# Substitutions in a minibinder against UPF0122 protein GX219_05670

The target was the UPF0122 protein GX219_05670 from the Terrabacteria group, or possibly one domain of it. Its site was mostly helical, with leucine, isoleucine and phenylalanine side chains set among polar and charged ones.

Target sequence: MLEEKVEYGNLYDFYGNLLNDSQKRTARLYYMEDLSLQEIGDELNISRQAVFDSLKRARKNLDESESKLGLLKRFEENKEAFKLISKKLKGLEELGDLNSSQKESLKEIYELISDIIESD

The binder had 90 residues and met the site mainly through two helices.

Starting sequence: RDRDRDRRRRRRFRRRRRLIIRVIAALVELAASISQDEEDSDSDGKKNPGTRRTIDILFEIIEQLMYIFASLDLQEEVRERRERRRRRRR

Folding the sequences together gives this model.
Amino acid sequence: MLEEKVEYGNLYDFYGNLLNDSQKRTARLYYMEDLSLQEIGDELNISRQAVFDSLKRARKNLDESESKLGLLKRFEENKEAFKLISKKLKGLEELGDLNSSQKESLKEIYELISDIIESD
Amino acid sequence: RDRDRDRRRRRRFRRRRRLIIRVIAALVELAASISQDEEDSDSDGKKNPGTRRTIDILFEIIEQLMYIFASLDLQEEVRERRERRRRRRR
């Protein structure tokens, strides 16, 4: 439930612009602003059931977009790749085959990778 | 509000792209420095196994970063095409 809500929040970040205006509004309020179905219904002046139906259609559209384009999957793979790269760089630092200039370069590279990982 | 979010997203995308290019360039220079030291050490055609493994790891990382770099450009292109289509439907 919480993990599902986070995952659809991520899908909304990639594909929200592909939703129609009604679905986009409902999904934004639910996934990005964490409103309950009742609160969304009050905000948009529609029934709780209408909110539920709109979210169901939004989720279906988000899932279909990811099935075709795979942008979330690639994002997660890239994130893991950066972590593996950081680990490999740390291992190289420990090998002791490098002169002091090369060690300094390796440290700078490690810091740049860390900036990339943390900038998200 | 949505304009500000889009501007921040584009700025982060460009910054991330620049950082990846800087890392690739630095890794290439490091690998070249290590290769030059190995050549200068007069290894007589035989390479130090530890040095060769270090170079191999560096090129593996370079390849991975080039793959990531290419996928970032694709992701941004897809997002921009979808925004153009959405505006035209209005």

All structures and binding effects described here were predicted by computation, not measured. Each variant was built on the template, meaning the best design up to that point. Residues belong to the binder unless identified as the target's.

## The two helices and their edges

Arg16→Tyr, Leu74→Met and Arg86→Asn together greatly weakened the predicted interaction. Arg16 had formed a salt bridge with target Asp120 and a hydrogen bond with target Ser119, whereas tyrosine lay against target Phe75. Met74 lost a faint contact with target Arg74, and Asn86 reached target Asn17 and Leu18. Losing the charge pair may have outweighed the new contacts.

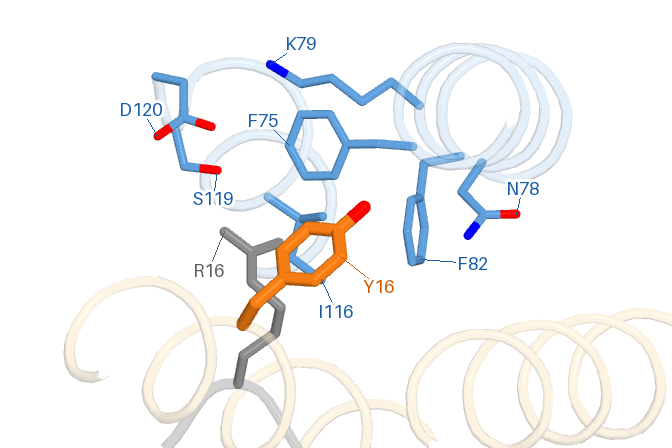
Arg16→Tyr near target Phe75, Ser119 and Asp120, with the old side chain gray, the new one orange and target residues blue. In every panel, a dashed line is a polar contact in that particular model; the text goes by what most predictions agree on, which may be fewer bonds.

Asp6→Asn, placed in the template, shifted computed binding unfavorably. Neither side chain kept a steady hold on the target, so the contacts did not explain the result.

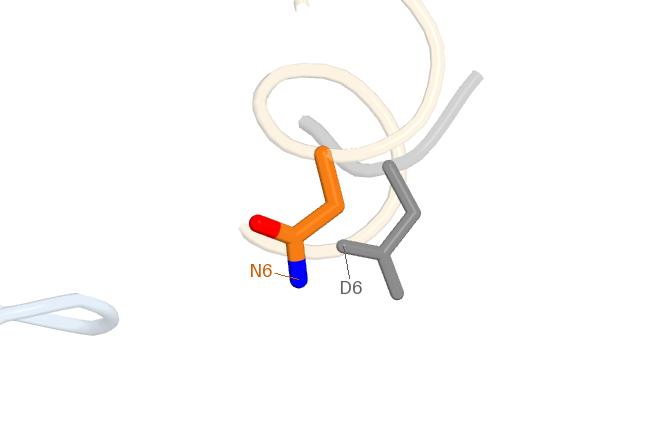
Asp6→Asn, with the old binder laid onto the new pose and no target residue near enough to draw.

With Arg9→Asp, Ile34→Ser and Leu65→Phe, the complex was predicted to be far less stable, and the binder could not be placed reliably. In the template, Arg9 had grazed target Asp13, Ile34 had met target Leu98 and Gln102, and Leu65 had rested on target Phe82 and Ile85. Charge repulsion, lost hydrophobic surface and crowding were all plausible causes.

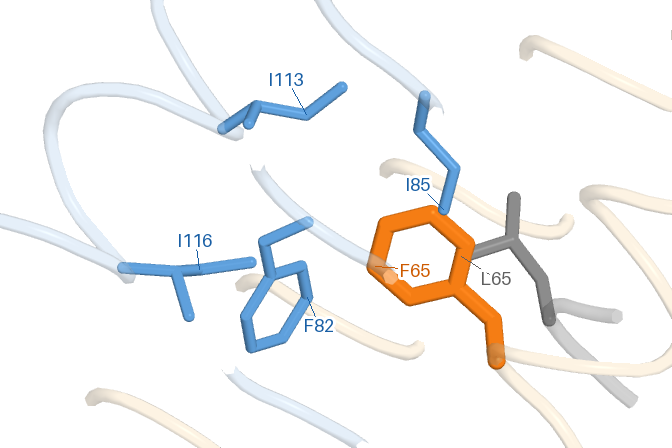
Leu65→Phe among target Phe82, Ile85, Ile113 and Ile116.

Compared with the template, Val23→Ala, Ser35→Gly and Gln64→Glu came out about level in computed binding and were not kept. Ala23 retained target Leu112 but gave up target Ile113, which Leu65 picked up. Glu64 stayed on target Ile85 and added a salt bridge with target Lys88, while position 35 remained out of contact. Gains and losses may have cancelled.

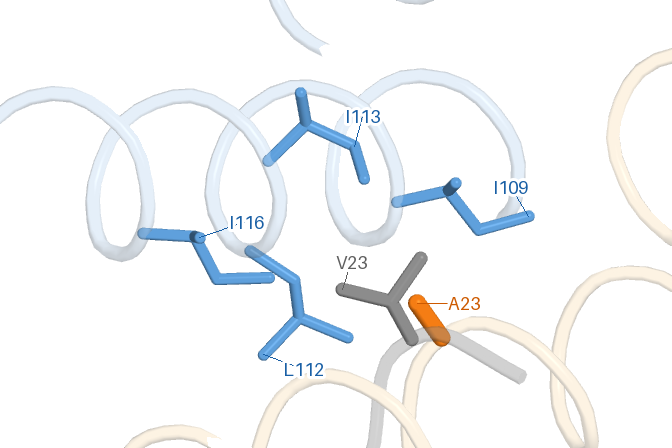
Val23→Ala facing target Ile109, Leu112, Ile113 and Ile116.

After Arg16→Lys, Ala26→Val and Glu83→Leu, predicted affinity was higher, and this variant became the template. Lys16 kept the salt bridge with target Asp120 and exchanged the hydrogen bond to target Ser119 for packing against target Phe82 and Ile116. Val26 covered target Ser105 as well as Ile109, while Leu83 only brushed target Asn17, to which glutamate had hydrogen-bonded. Fuller packing along helix 1 was a likely reason, although no substitution was tested alone.

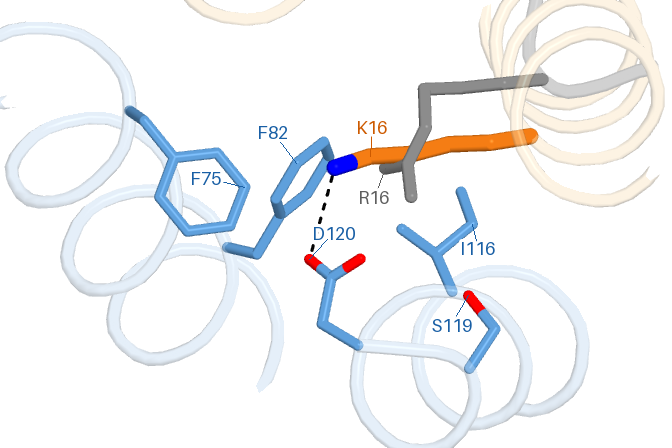
Arg16→Lys beside target Phe82, Ile116, Ser119 and Asp120.

Val23→Trp, Arg81→Asn and Leu83→Ile sharply weakened the modelled interaction and left the binder's position uncertain. Val23 had fitted against target Leu112 and Ile113, where an indole ring may have been too bulky. Arg81 and, faintly, Leu83 had touched target Asn17, so their replacement could also have mattered.

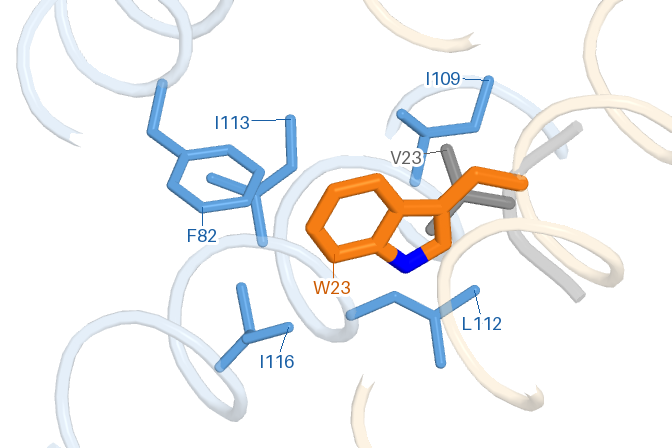
Val23→Trp with target Phe82, Ile109, Leu112 and Ile113.

Putting Ile68→Thr, Leu74→Asn and Val78→Leu into the template made predicted binding much worse, with no dependable bound arrangement. Ile68 had lain against target Asn78 and Phe82, Leu74 against target Leu71, and Val78 against target Tyr15 and Leu71. The polar replacements probably suited this largely nonpolar surface poorly.

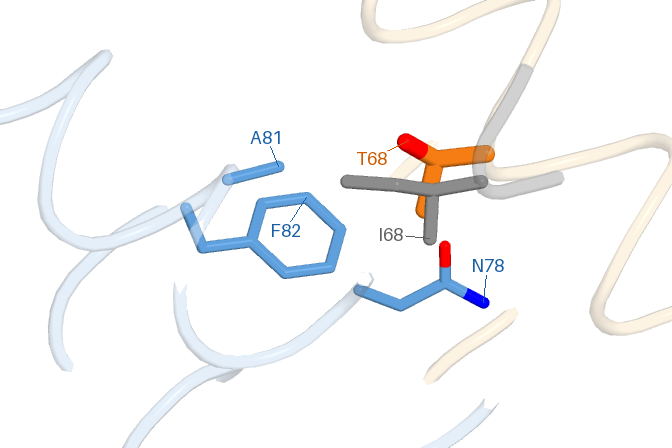
Ile68→Thr next to target Asn78, Ala81 and Phe82.

Once the binder acquired Val23→Trp, Asp37→Asn and Gln64→Trp, the computed complex was much less stable and its geometry unreliable. Asp37 had hydrogen-bonded to target Gln102, and Gln64 had leaned on target Ile85. Crowding at position 23 was again a suspect, but tryptophan was never tried there by itself.

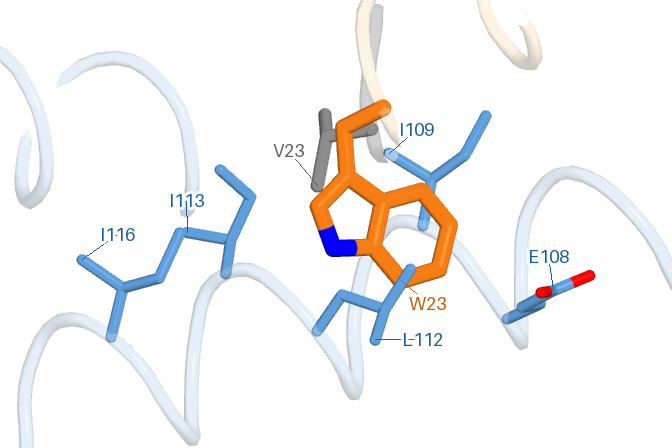
Val23→Trp, with the variant laid onto the earlier design's pose, near target Ile109, Leu112 and Ile113.

Against the template, Ser71→Asp was roughly neutral for predicted binding and was not adopted. Serine's hydrogen bond with target Asn78 gave way to a salt bridge with target Arg74, and Gln64 gained a hydrogen bond with target Lys88. The polar contacts appeared to be an even trade.

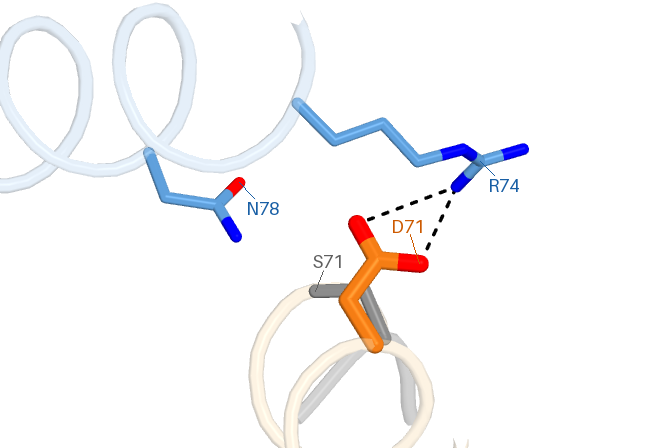
Ser71→Asp with target Arg74 and Asn78.

## The target's C-terminal helix and the loop before it

After Leu19→Ile, computed affinity was higher, and the substitution joined the template. Leucine had contacted target Ile116, whereas isoleucine spanned target Leu112 and Ile116. Nearby, Arg15 gained a salt bridge with target Asp115. Branching closer to the backbone seemed to fit this hydrophobic surface better at the same side-chain size.

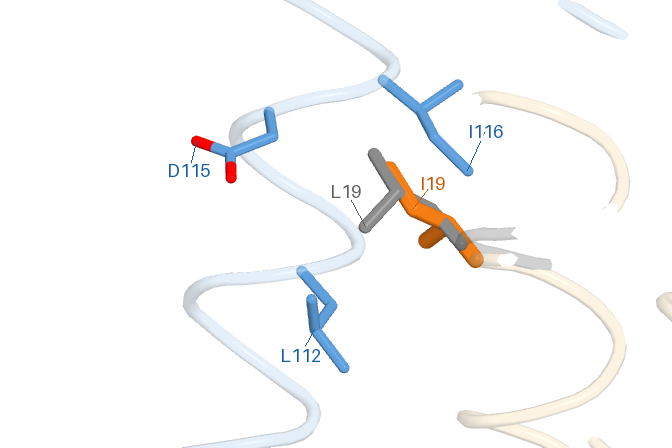
Leu19→Ile alongside target Leu112, Asp115 and Ile116.

Asp37→Glu, Ser71→Ala and Arg79→Ala severely weakened the predicted interaction, and no trustworthy placement emerged. Asp37 had hydrogen-bonded to target Asn99 and Gln102, and Ser71 to target Asn78. Arg79 had rested on target Phe14 and made a backbone hydrogen bond to target Asn17. Lengthening the acid while trimming the other side chains may have loosened widely separated anchors at once.

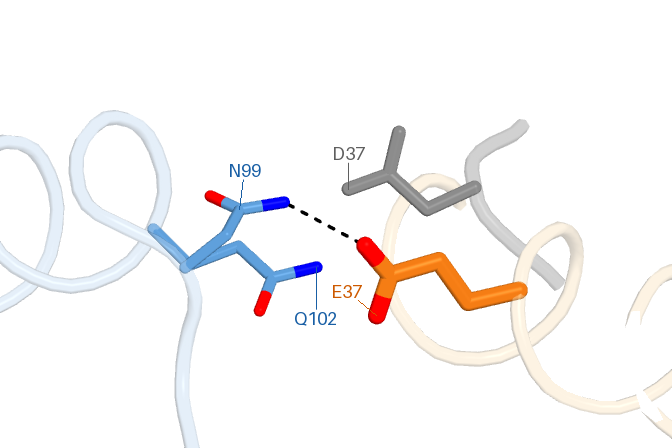
Asp37→Glu near target Asn99 and Gln102.

Leu27→Ile left modelled binding about where it was, and the template kept leucine. Both isomers sat against target Ile109, so moving the branch apparently offered nothing new here.

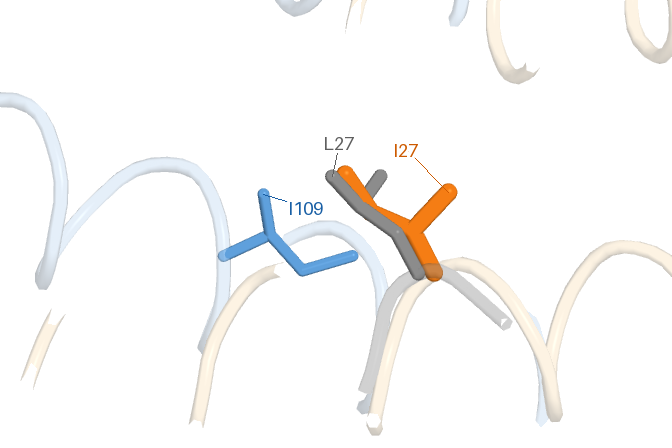
Leu27→Ile beside target Ile109.

## The ends of helix 2

With Ile34→Val, Val78→Ile and Arg79→Val, the complex was predicted to be less stable. The shorter Val34 only skimmed target Leu98 and Gln102. Ile78 kept target Leu71 but exchanged target Tyr15 and Leu18 for Leu69, and Val79 lost arginine's contacts with target Phe14 and Asn17. New polar contacts from Asp2 and Asp6 apparently did not compensate.

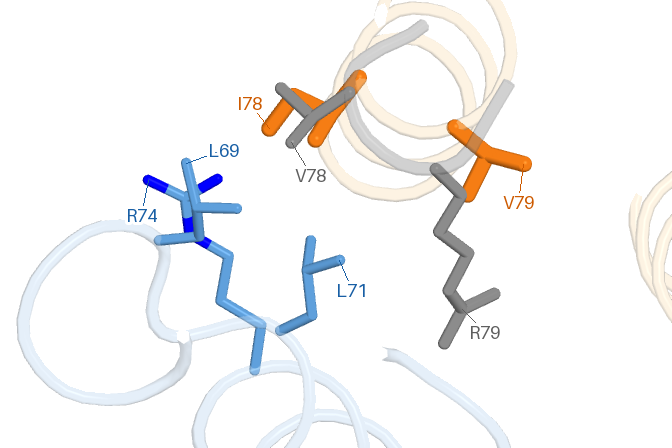
Val78→Ile and Arg79→Val near target Leu69, Leu71 and Arg74, with the old binder laid onto the new pose.

Thr51→Asn was about even with the template in computed binding and was not carried forward. Neither residue contacted the target steadily. Elsewhere, Asn48 gained a hydrogen bond with target Asp97 as Asp37 lost its bond with target Asn99.

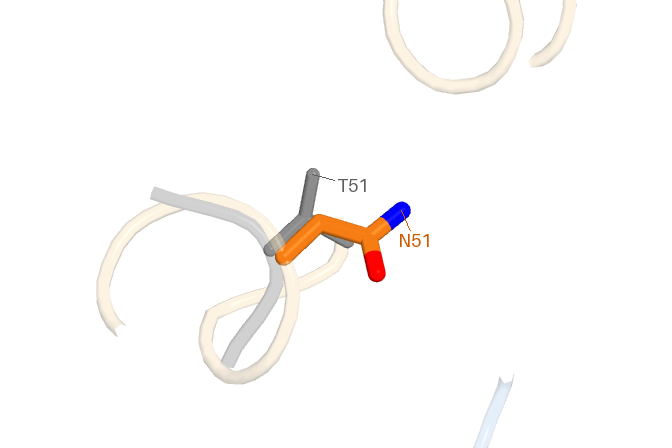
Thr51→Asn, with no target residue close enough to show.

After Arg9→Lys, Leu27→Ser and Val78→Ile, expected affinity was lower. Lys9 formed a salt bridge with target Asp13, but the small, polar Ser27 scarcely reached target Ile109. Ile78 made only glancing contacts where valine had settled on target Tyr15, Leu18 and Leu71, and Arg79 left target Phe14. The lost packing probably counted for more than the added charge pair.

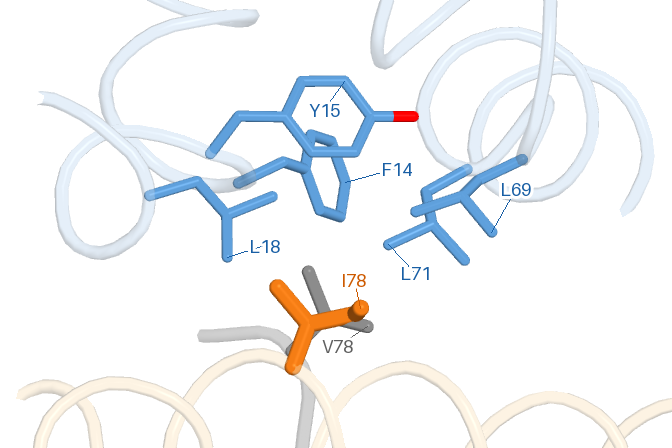
Val78→Ile among target Phe14, Tyr15, Leu18, Leu69 and Leu71.

Leu74→Ile, Gln75→Asn and Leu83→Ile weakened the computed interaction. Position 74 lost target Leu71, and position 75 moved onto it from target Phe14. Ile83 lacked the backbone hydrogen bond to target Asn17 and the contact with target Leu18 that Leu83 made in this template. Val78 also lost target Tyr15 and Leu71, suggesting that this whole end sat less snugly.

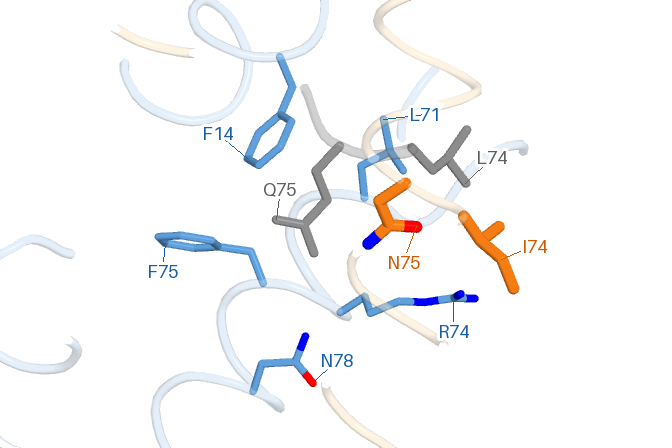
Gln75→Asn and Leu74→Ile near target Phe14, Leu71 and Arg74.

## The hydrophobic center and its rim

Lys16→Met shifted predicted binding unfavorably. The template's lysine lay across target Phe82 and Ile116, whereas methionine merely grazed the latter. The amine may have helped hold the side chain in place, although the earlier salt bridge with target Asp120 was not seen in this template.

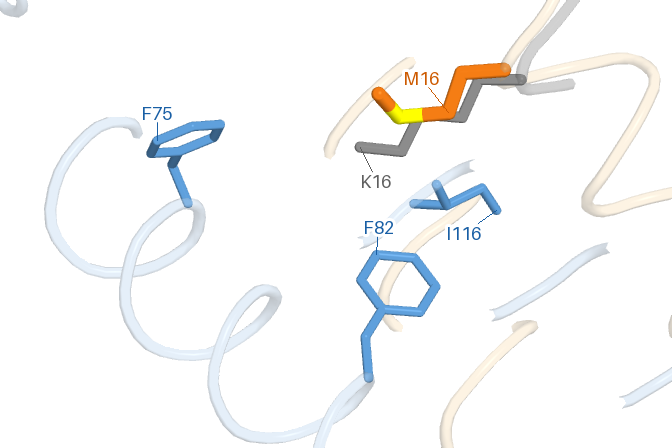
Lys16→Met with target Phe75, Phe82 and Ile116.

With Val23→Ala, Thr51→Asn and Thr54→Val, the modelled complex was about as stable as before, and the template was unchanged. Ala23 again ceded target Ile113 to Leu65. Asn51 hydrogen-bonded to the backbone of target Asp97, and Val54 reached target Leu95 as well as Leu92, possibly offsetting the smaller side chain at position 23.

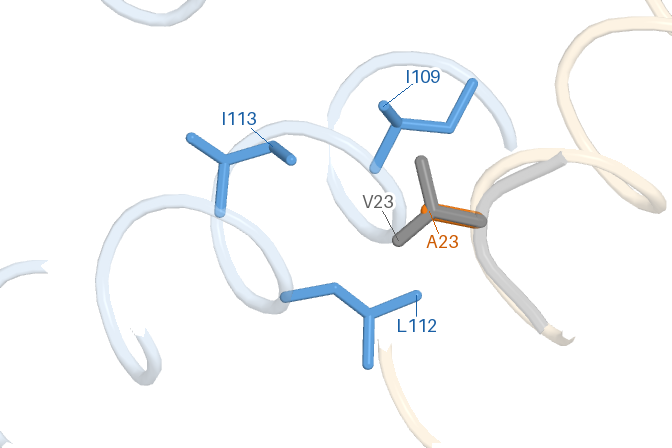
Val23→Ala opposite target Ile109, Leu112 and Ile113.

Relative to the template, Ile34→Lys, Glu60→Gln and Leu65→Phe were strongly negative for computed binding. Lys34 added a salt bridge with target Asp97, but Gln60 reduced the one with target Lys88 to a hydrogen bond. Phe65 reached target Ile113, while Lys16, Val23 and Leu30 lost target Phe82, Ile113 and Leu106, respectively. The larger ring may have pushed helix 1 away, though its effect was not isolated.

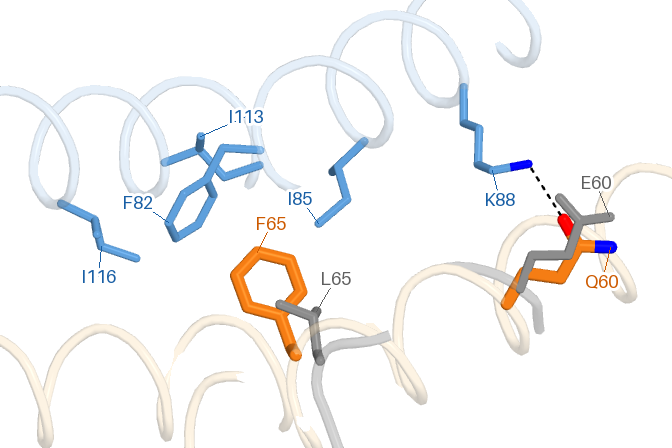
Leu65→Phe and Glu60→Gln with target Phe82, Ile85, Lys88 and Ile113.

## The whole interface

The best design by prediction carried Arg16→Lys, Leu19→Ile, Ala26→Val and Glu83→Leu.

Final sequence: RDRDRDRRRRRRFRRKRRIIIRVIAVLVELAASISQDEEDSDSDGKKNPGTRRTIDILFEIIEQLMYIFASLDLQEEVRERRLRRRRRRR

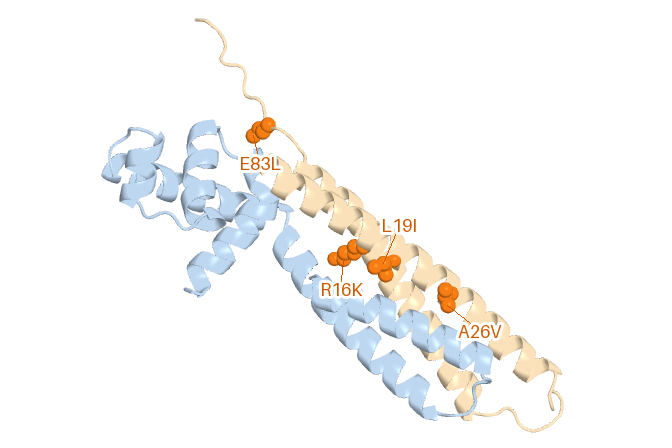
The final complex, with the target pale blue, the binder pale orange and side chains that differ from the start as orange spheres.

The predictions favored closely fitting aliphatic side chains. On helix 1, Ile19, Val23, Val26, Leu27 and Leu30 covered the target's stripe of Leu106, Ile109, Leu112, Ile113 and Ile116. Ile34 met target Leu98, and lysine was preferred at position 16, over target Phe82 and Ile116. On helix 2, Ile57, Leu58, Ile61, Leu65 and Ile68 followed the target from Leu92 to Phe82. Leu74, Gln75, Val78, Arg79 and the loop residue Leu83 held the patch around target Phe14, Leu18 and Leu71. At the rim, Arg15 and Glu60 paired with target Asp115 and Lys88, and Asp37 hydrogen-bonded to target Asn99 and Gln102.

The predictions tolerated isoleucine at binder position 27, asparagine at 51, aspartate at 71 and, alongside other changes, alanine at 23. They disfavored methionine at 16 and asparagine at 6 as single substitutions. Less conclusively, combined variants argued against aromatic bulk at 23 or 65, larger side chains at 78, small ones at 79, and polar replacements at 27, 34, 68 or 74.